# A helical minibinder against a limonene-1,2-epoxide hydrolase domain

The starting design is a 64-residue minibinder that lays its first helix across the target, a limonene-1,2-epoxide hydrolase domain-containing protein from Alphaproteobacteria.

Target sequence: MMTNRDQALAFIELWSRRDLDAILAAMTDDCFYHNIPWPPLVGRDAIREGLAMFVGDAEAIDWRVLHAAETPDGAVLTERLDRFLIKGQWIEMPVMGTFELRDGLIARWRDYFDAAQFQQAMAALA

Starting design: SNMRERIIYFLIFLNIALPYYRAALEQAKAAGSSKEEIDALQDGLNEVEKAIEYAEEMHEIYSQ

The early turns of this helix meet target Ile86, Lys87 and Met122. Its middle covers target Trp38 and Phe54, and its far end reaches target Val42. The binder's second helix touches target Pro39.

All structures and binding effects here are inferred by computation, not observed in experiments. Each step modifies the reference, the best design so far, which is initially the starting design.

## The central face of the first helix

F10A is predicted to be damaging. Binder Phe10 rests against target Gln119, and the alanine variant has no reliable pose. The ring may help steady this design on the target.

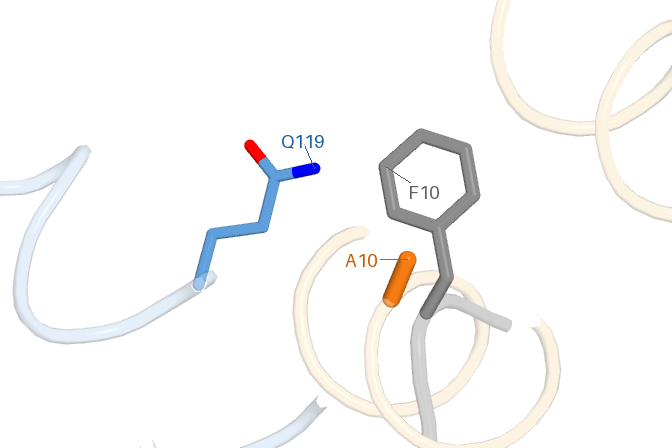
F10A beside target Gln119, with the old side chain gray, the new one orange and target residues blue. Throughout, dashed lines are the polar contacts of just the one model drawn; only those that persist from model to model count as bonds in the text.

Y20Q gives a large predicted loss. Binder Tyr20 sits among target Tyr33, Trp38, Leu41 and Gly50 and hydrogen-bonds to Asn35. The variant cannot be placed with confidence, probably because flexible, polar glutamine is a poor substitute for a ring in this largely nonpolar pocket.

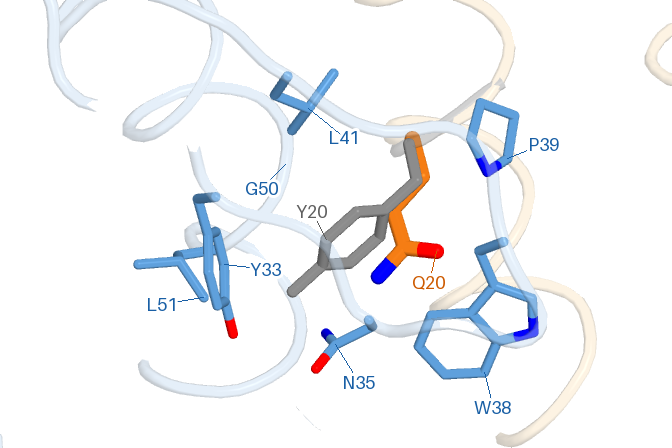
Y20Q laid onto the earlier design's pose, among target Tyr33, Asn35, Trp38 and Leu41.

With I16V, predicted binding is reduced. Binder Ile16 contacts target Trp38 and Phe54. Valine, one carbon smaller, may reach those rings less well, although its placement is uncertain.

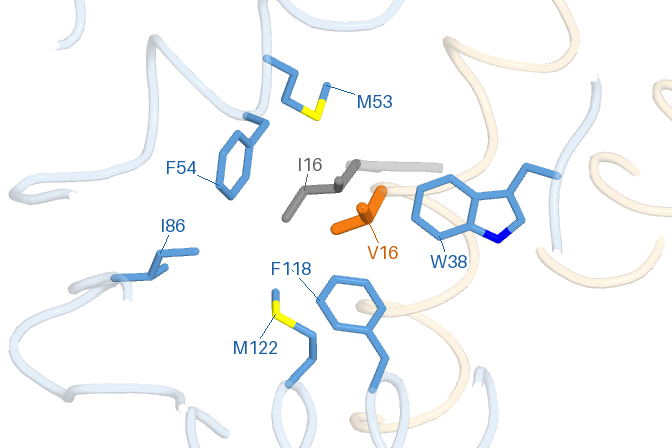
I16V near target Trp38, Phe54 and Ile86.

F13D makes the design far less likely to bind, by the model. Binder Phe13 nestles among target Trp38, Phe118, Gln119 and Met122. No dependable pose emerges with aspartate, which presumably sacrifices aromatic packing and brings a charge into greasy surroundings.

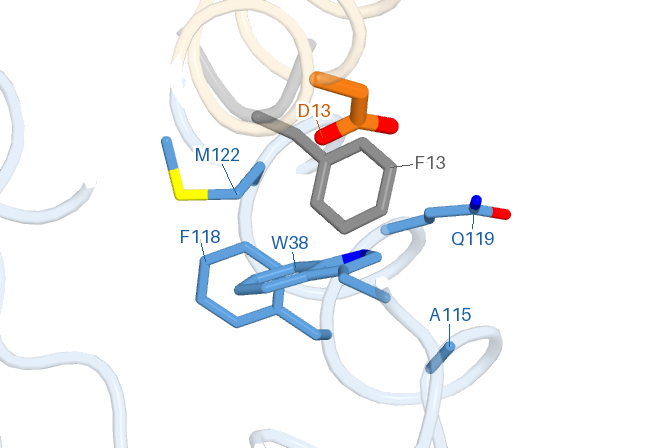
F13D among target Trp38, Phe118, Gln119 and Met122.

## Aromatic side chains along the interface

Y9F brings a large predicted gain and becomes the reference. Binder Tyr9 touches target Gln89 and Met122; phenylalanine keeps both and adds Ile86 and Lys87. Without a hydroxyl that is costly to remove from water, the ring may settle more easily against these side chains.

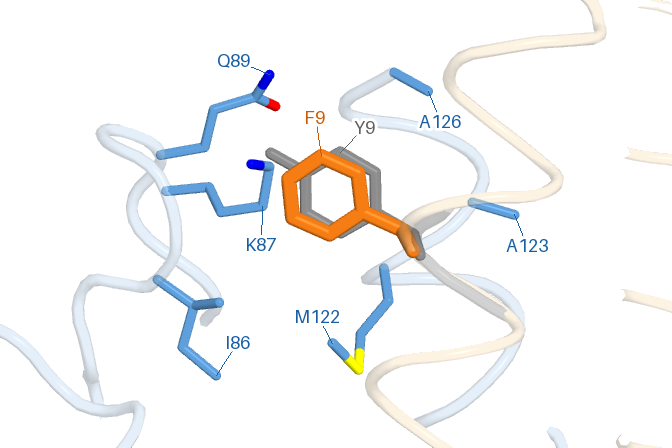
Y9F with target Ile86, Lys87, Gln89 and Met122.

F10A, now made alongside binder Phe9, is predicted to be strongly damaging. The ring's contact with target Gln119 disappears, and alanine finds no stable partner, which may explain the loss. Binder Glu26 also no longer lies near the like-charged target Glu49, but any relief is apparently insufficient.

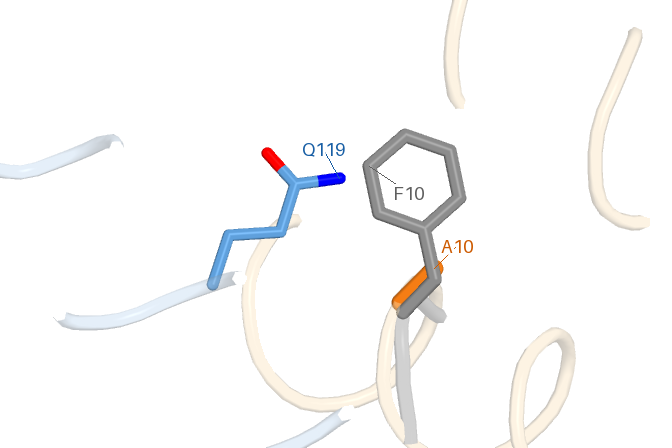
F10A next to target Gln119.

Y20F is predicted to be advantageous and is carried forward. In the reference, binder Tyr20 hydrogen-bonds to target Tyr33 and Asn35. Phenylalanine gives up both bonds, keeps the ring's packing and adds target Leu51. The bonds may not repay the cost of burying the hydroxyl.

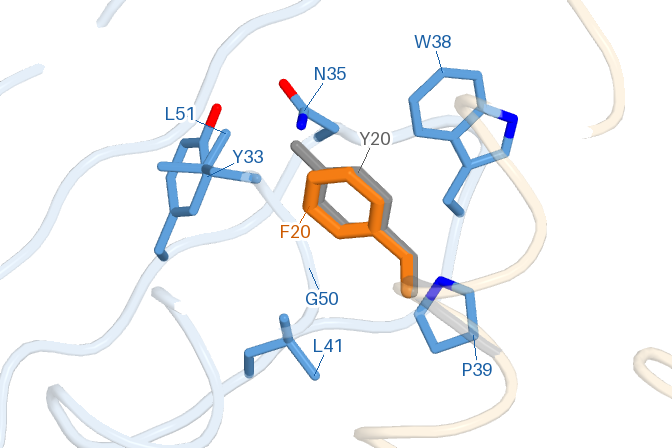
Y20F among target Tyr33, Asn35, Trp38 and Leu51.

F10Y leaves predicted binding essentially unchanged and is not kept. Either ring lies against target Gln119, and the hydroxyl adds no new partner.

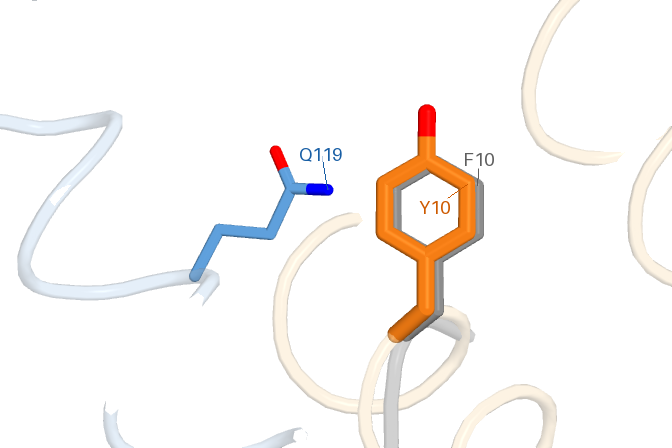
F10Y beside target Gln119.

## The ends and flanks of the interface

R6K+Q27N is predicted to be tolerated, and the reference stays. Binder Lys6 retains arginine's contact with target Ala126 and adds Ala123. Binder Asn27 loses glutamine's packing against target Val42 but preserves the hydrogen bond to its backbone, suggesting that either amide can serve.

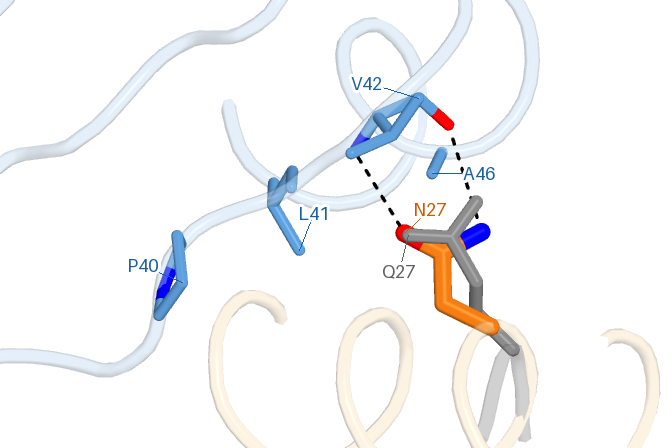
Q27N near target Pro40, Leu41, Val42 and Ala46.

R22Q+L41F produces a predicted loss. Binder position 22 has no lasting target contact with either side chain, and binder Phe41 touches target Pro39 as leucine does. Binder Phe9 loses target Ile86, but neither change can be singled out as the cause.

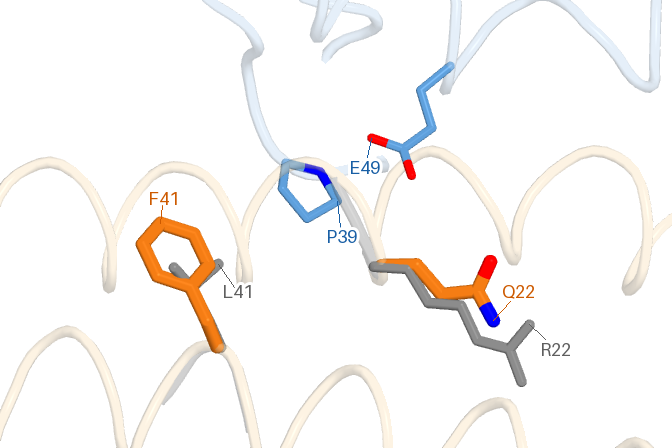
L41F and R22Q with target Pro39 and Glu49.

After E5M, predicted binding is about the same, so the change is dropped. Methionine meets target Ala126 just as glutamate does, while binder Pro19 loses target Met53. A more hydrophobic side chain seems to offer little at this edge.

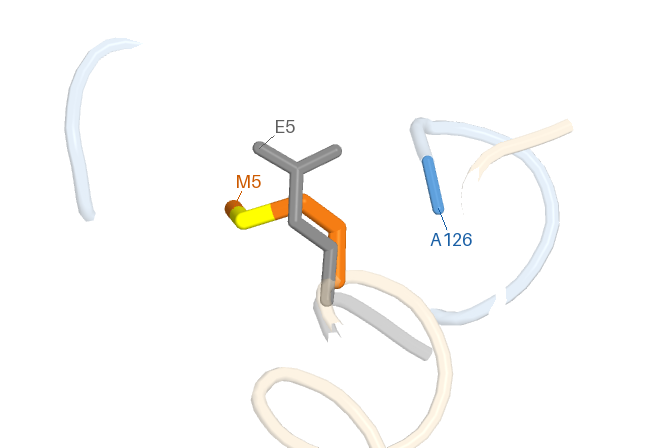
E5M beside target Ala126.

## Along the target helix bearing Glu49 and Phe54

I16Y is less likely to bind, by the model. Tyrosine keeps target Phe54, reaches Met53 and Ile86 and hydrogen-bonds to Asp57, but gives up Trp38. Binder Phe13 gains target Ala115, while binder Glu5, Ile8 and Phe9 lose contacts. Together with the valine result, this suggests a space suited to isoleucine's size.

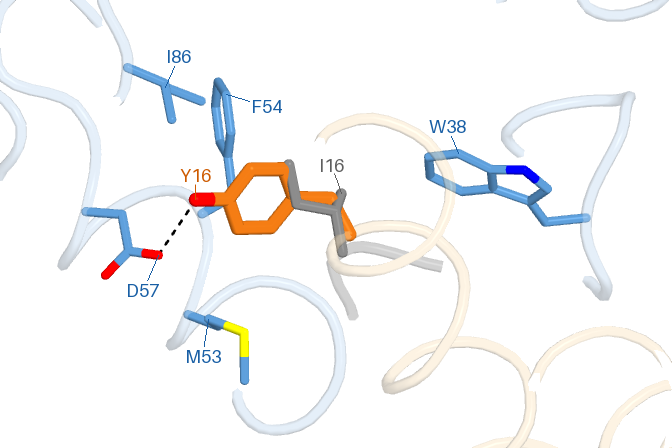
I16Y with target Trp38, Met53, Phe54, Asp57 and Ile86.

A23N sharply reduces predicted binding. Binder Ala23 fits against target Leu41, Ala46 and Glu49, whereas asparagine retains only Glu49. Binder Phe13 gains target Ala115, but binder Pro19 and Phe20 lose target Met53 and Leu51, respectively. The larger, polar side chain probably prevents a close approach.

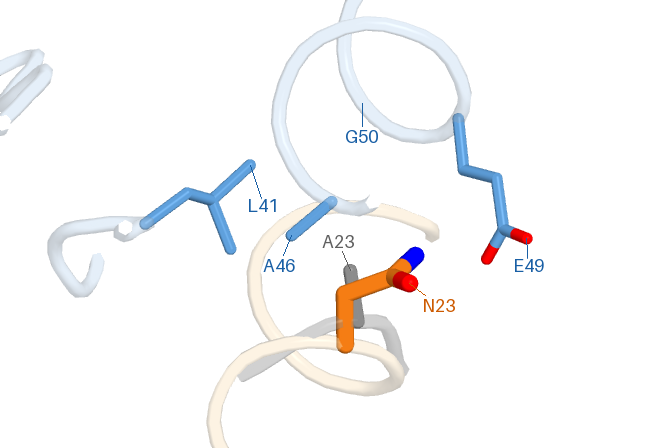
A23N among target Leu41, Ala46, Glu49 and Gly50.

## The target's Met122 helix and Trp38 loop

F10A+Y54E yields a predicted gain and becomes the reference. The binder shifts, and its Ala10 meets target Met122 in place of phenylalanine's contact with Gln119. Binder Met3, Ile7 and Phe9 gain target Leu125, Met122 and Ile91, respectively, while binder Glu5, Ile8 and Phe9 release target Ala126, Lys87 and Ile86.

Binder position 54 has no persistent target contact before or after. Since F10A alone is damaging in earlier predictions, Y54E may indirectly help the binder adopt a pose that suits alanine. It is never tried alone, so the gain belongs to the pair.

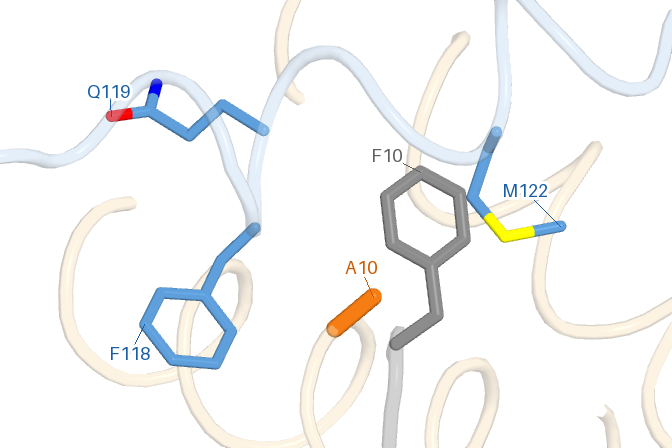
F10A with target Phe118, Gln119 and Met122.

Q27F is predicted to be severely damaging. Binder Gln27 lies against target Val42 and hydrogen-bonds to its backbone. A phenyl ring cannot make that bond and may crowd the loop, though the variant gives no trustworthy pose to confirm this.

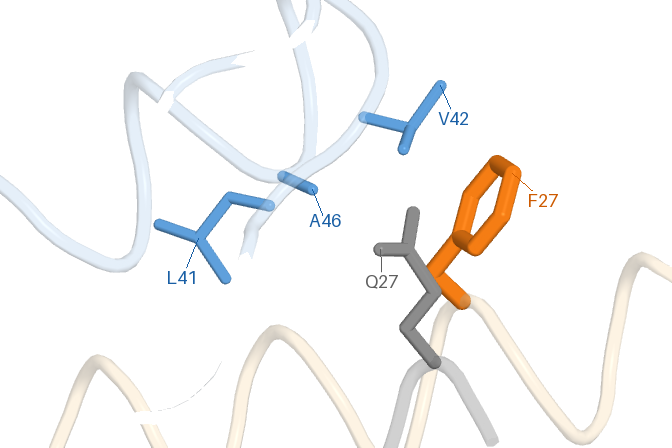
Q27F near target Leu41, Val42 and Ala46.

E26H is tolerated in the model but not adopted. Histidine replaces the like-charge pairing of binder Glu26 and target Glu49 with a hydrogen bond, and binder Met58 gains target Leu125. Losses elsewhere may offset this: binder Ile7 leaves target Met122, and binder Phe13 and Leu14 leave target Gln119.

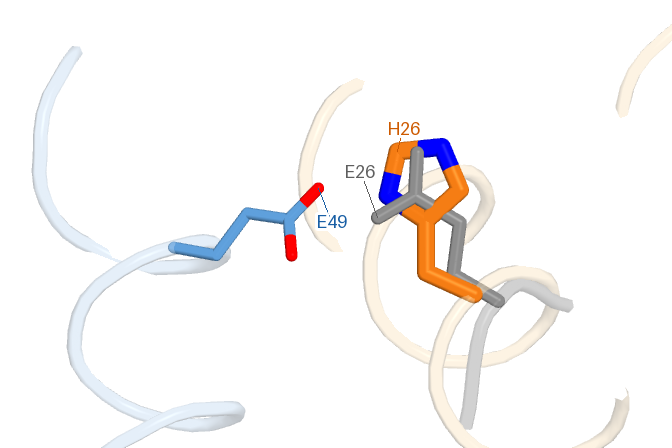
E26H beside target Glu49.

F20Y causes a large predicted loss. The hydrogen bonds to target Tyr33 and Asn35 return, contact with Leu51 goes, and the pose moves. Binder Ser1 and Glu5 reach target Ala126, while binder Met3, Ile7 and Phe9 lose their recently gained contacts. The pocket again appears to prefer a ring without a hydroxyl.

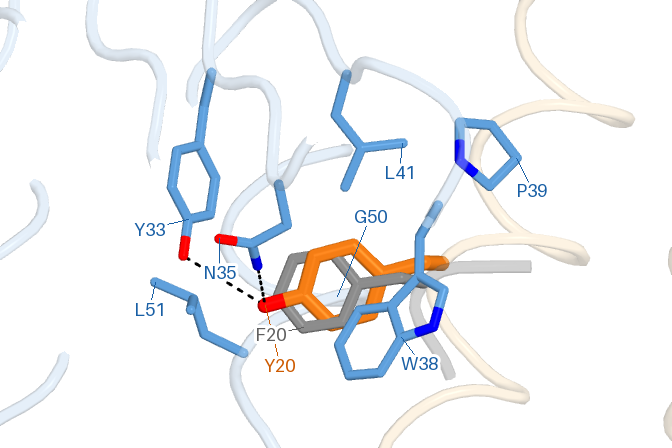
F20Y among target Tyr33, Asn35, Trp38 and Leu51.

With A10L, predicted binding is reduced. Leucine contacts target Gln119 instead of Met122, and the binder shifts, regaining target Ala126 and Lys87. Binder Met3, Ile7 and Phe9 lose target Leu125, Met122 and Ile91, respectively. The reference pose seems to need a small residue here.

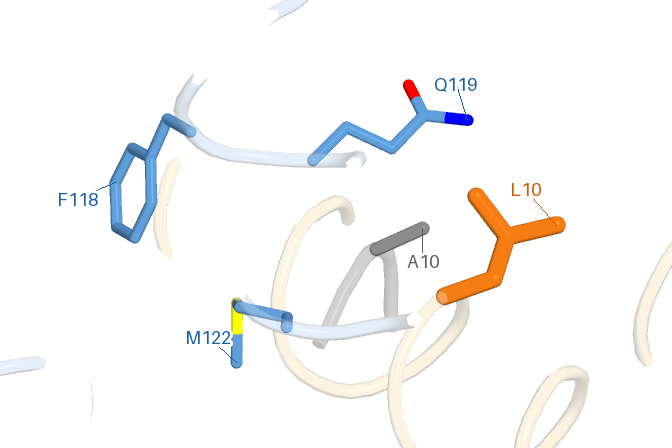
A10L with target Phe118, Gln119 and Met122.

## The whole interface

The best design carries Y9F+F10A+Y20F+Y54E. Its predicted binding is greatly improved over the start, and its interface is modelled with confidence.

Final design: SNMRERIIFALIFLNIALPFYRAALEQAKAAGSSKEEIDALQDGLNEVEKAIEEAEEMHEIYSQ

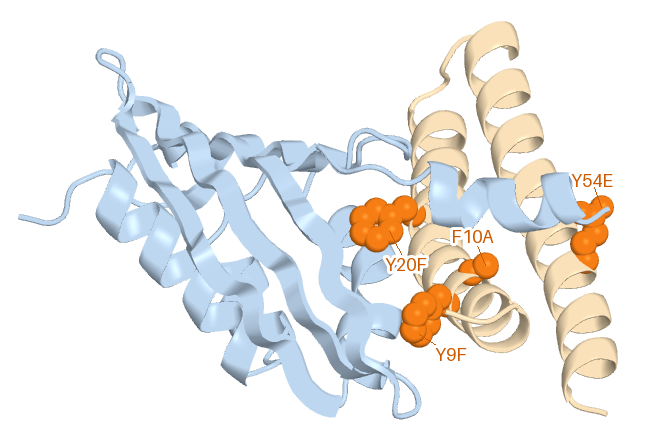
The final complex, with the target pale blue, the binder pale orange and side chains that differ from the start as orange spheres.

The predictions favor a helix with a continuous hydrophobic face. Binder Phe9 lies against target Ile91 and Phe118, and binder Phe13 against target Trp38, Met93, Phe113 and Phe118. Binder Ile16 suits the space by target Trp38 and Phe54, while binder Phe20 fills the pocket by target Tyr33 and Leu51.

Beyond that core, the model favors a small alanine at binder position 23 and an amide at 27 that can bond to the backbone of target Val42. Binder position 10 depends on context: an aromatic ring is favored alongside binder Tyr54, and alanine over leucine alongside Glu54.

On the binder, the predictions argue against hydroxyls on the rings at 9 and 20, aspartate at 13, glutamine at 20, valine or tyrosine at 16, asparagine at 23 and phenylalanine at 27. In this series, close nonpolar fit appears to matter more than additional hydrogen bonds.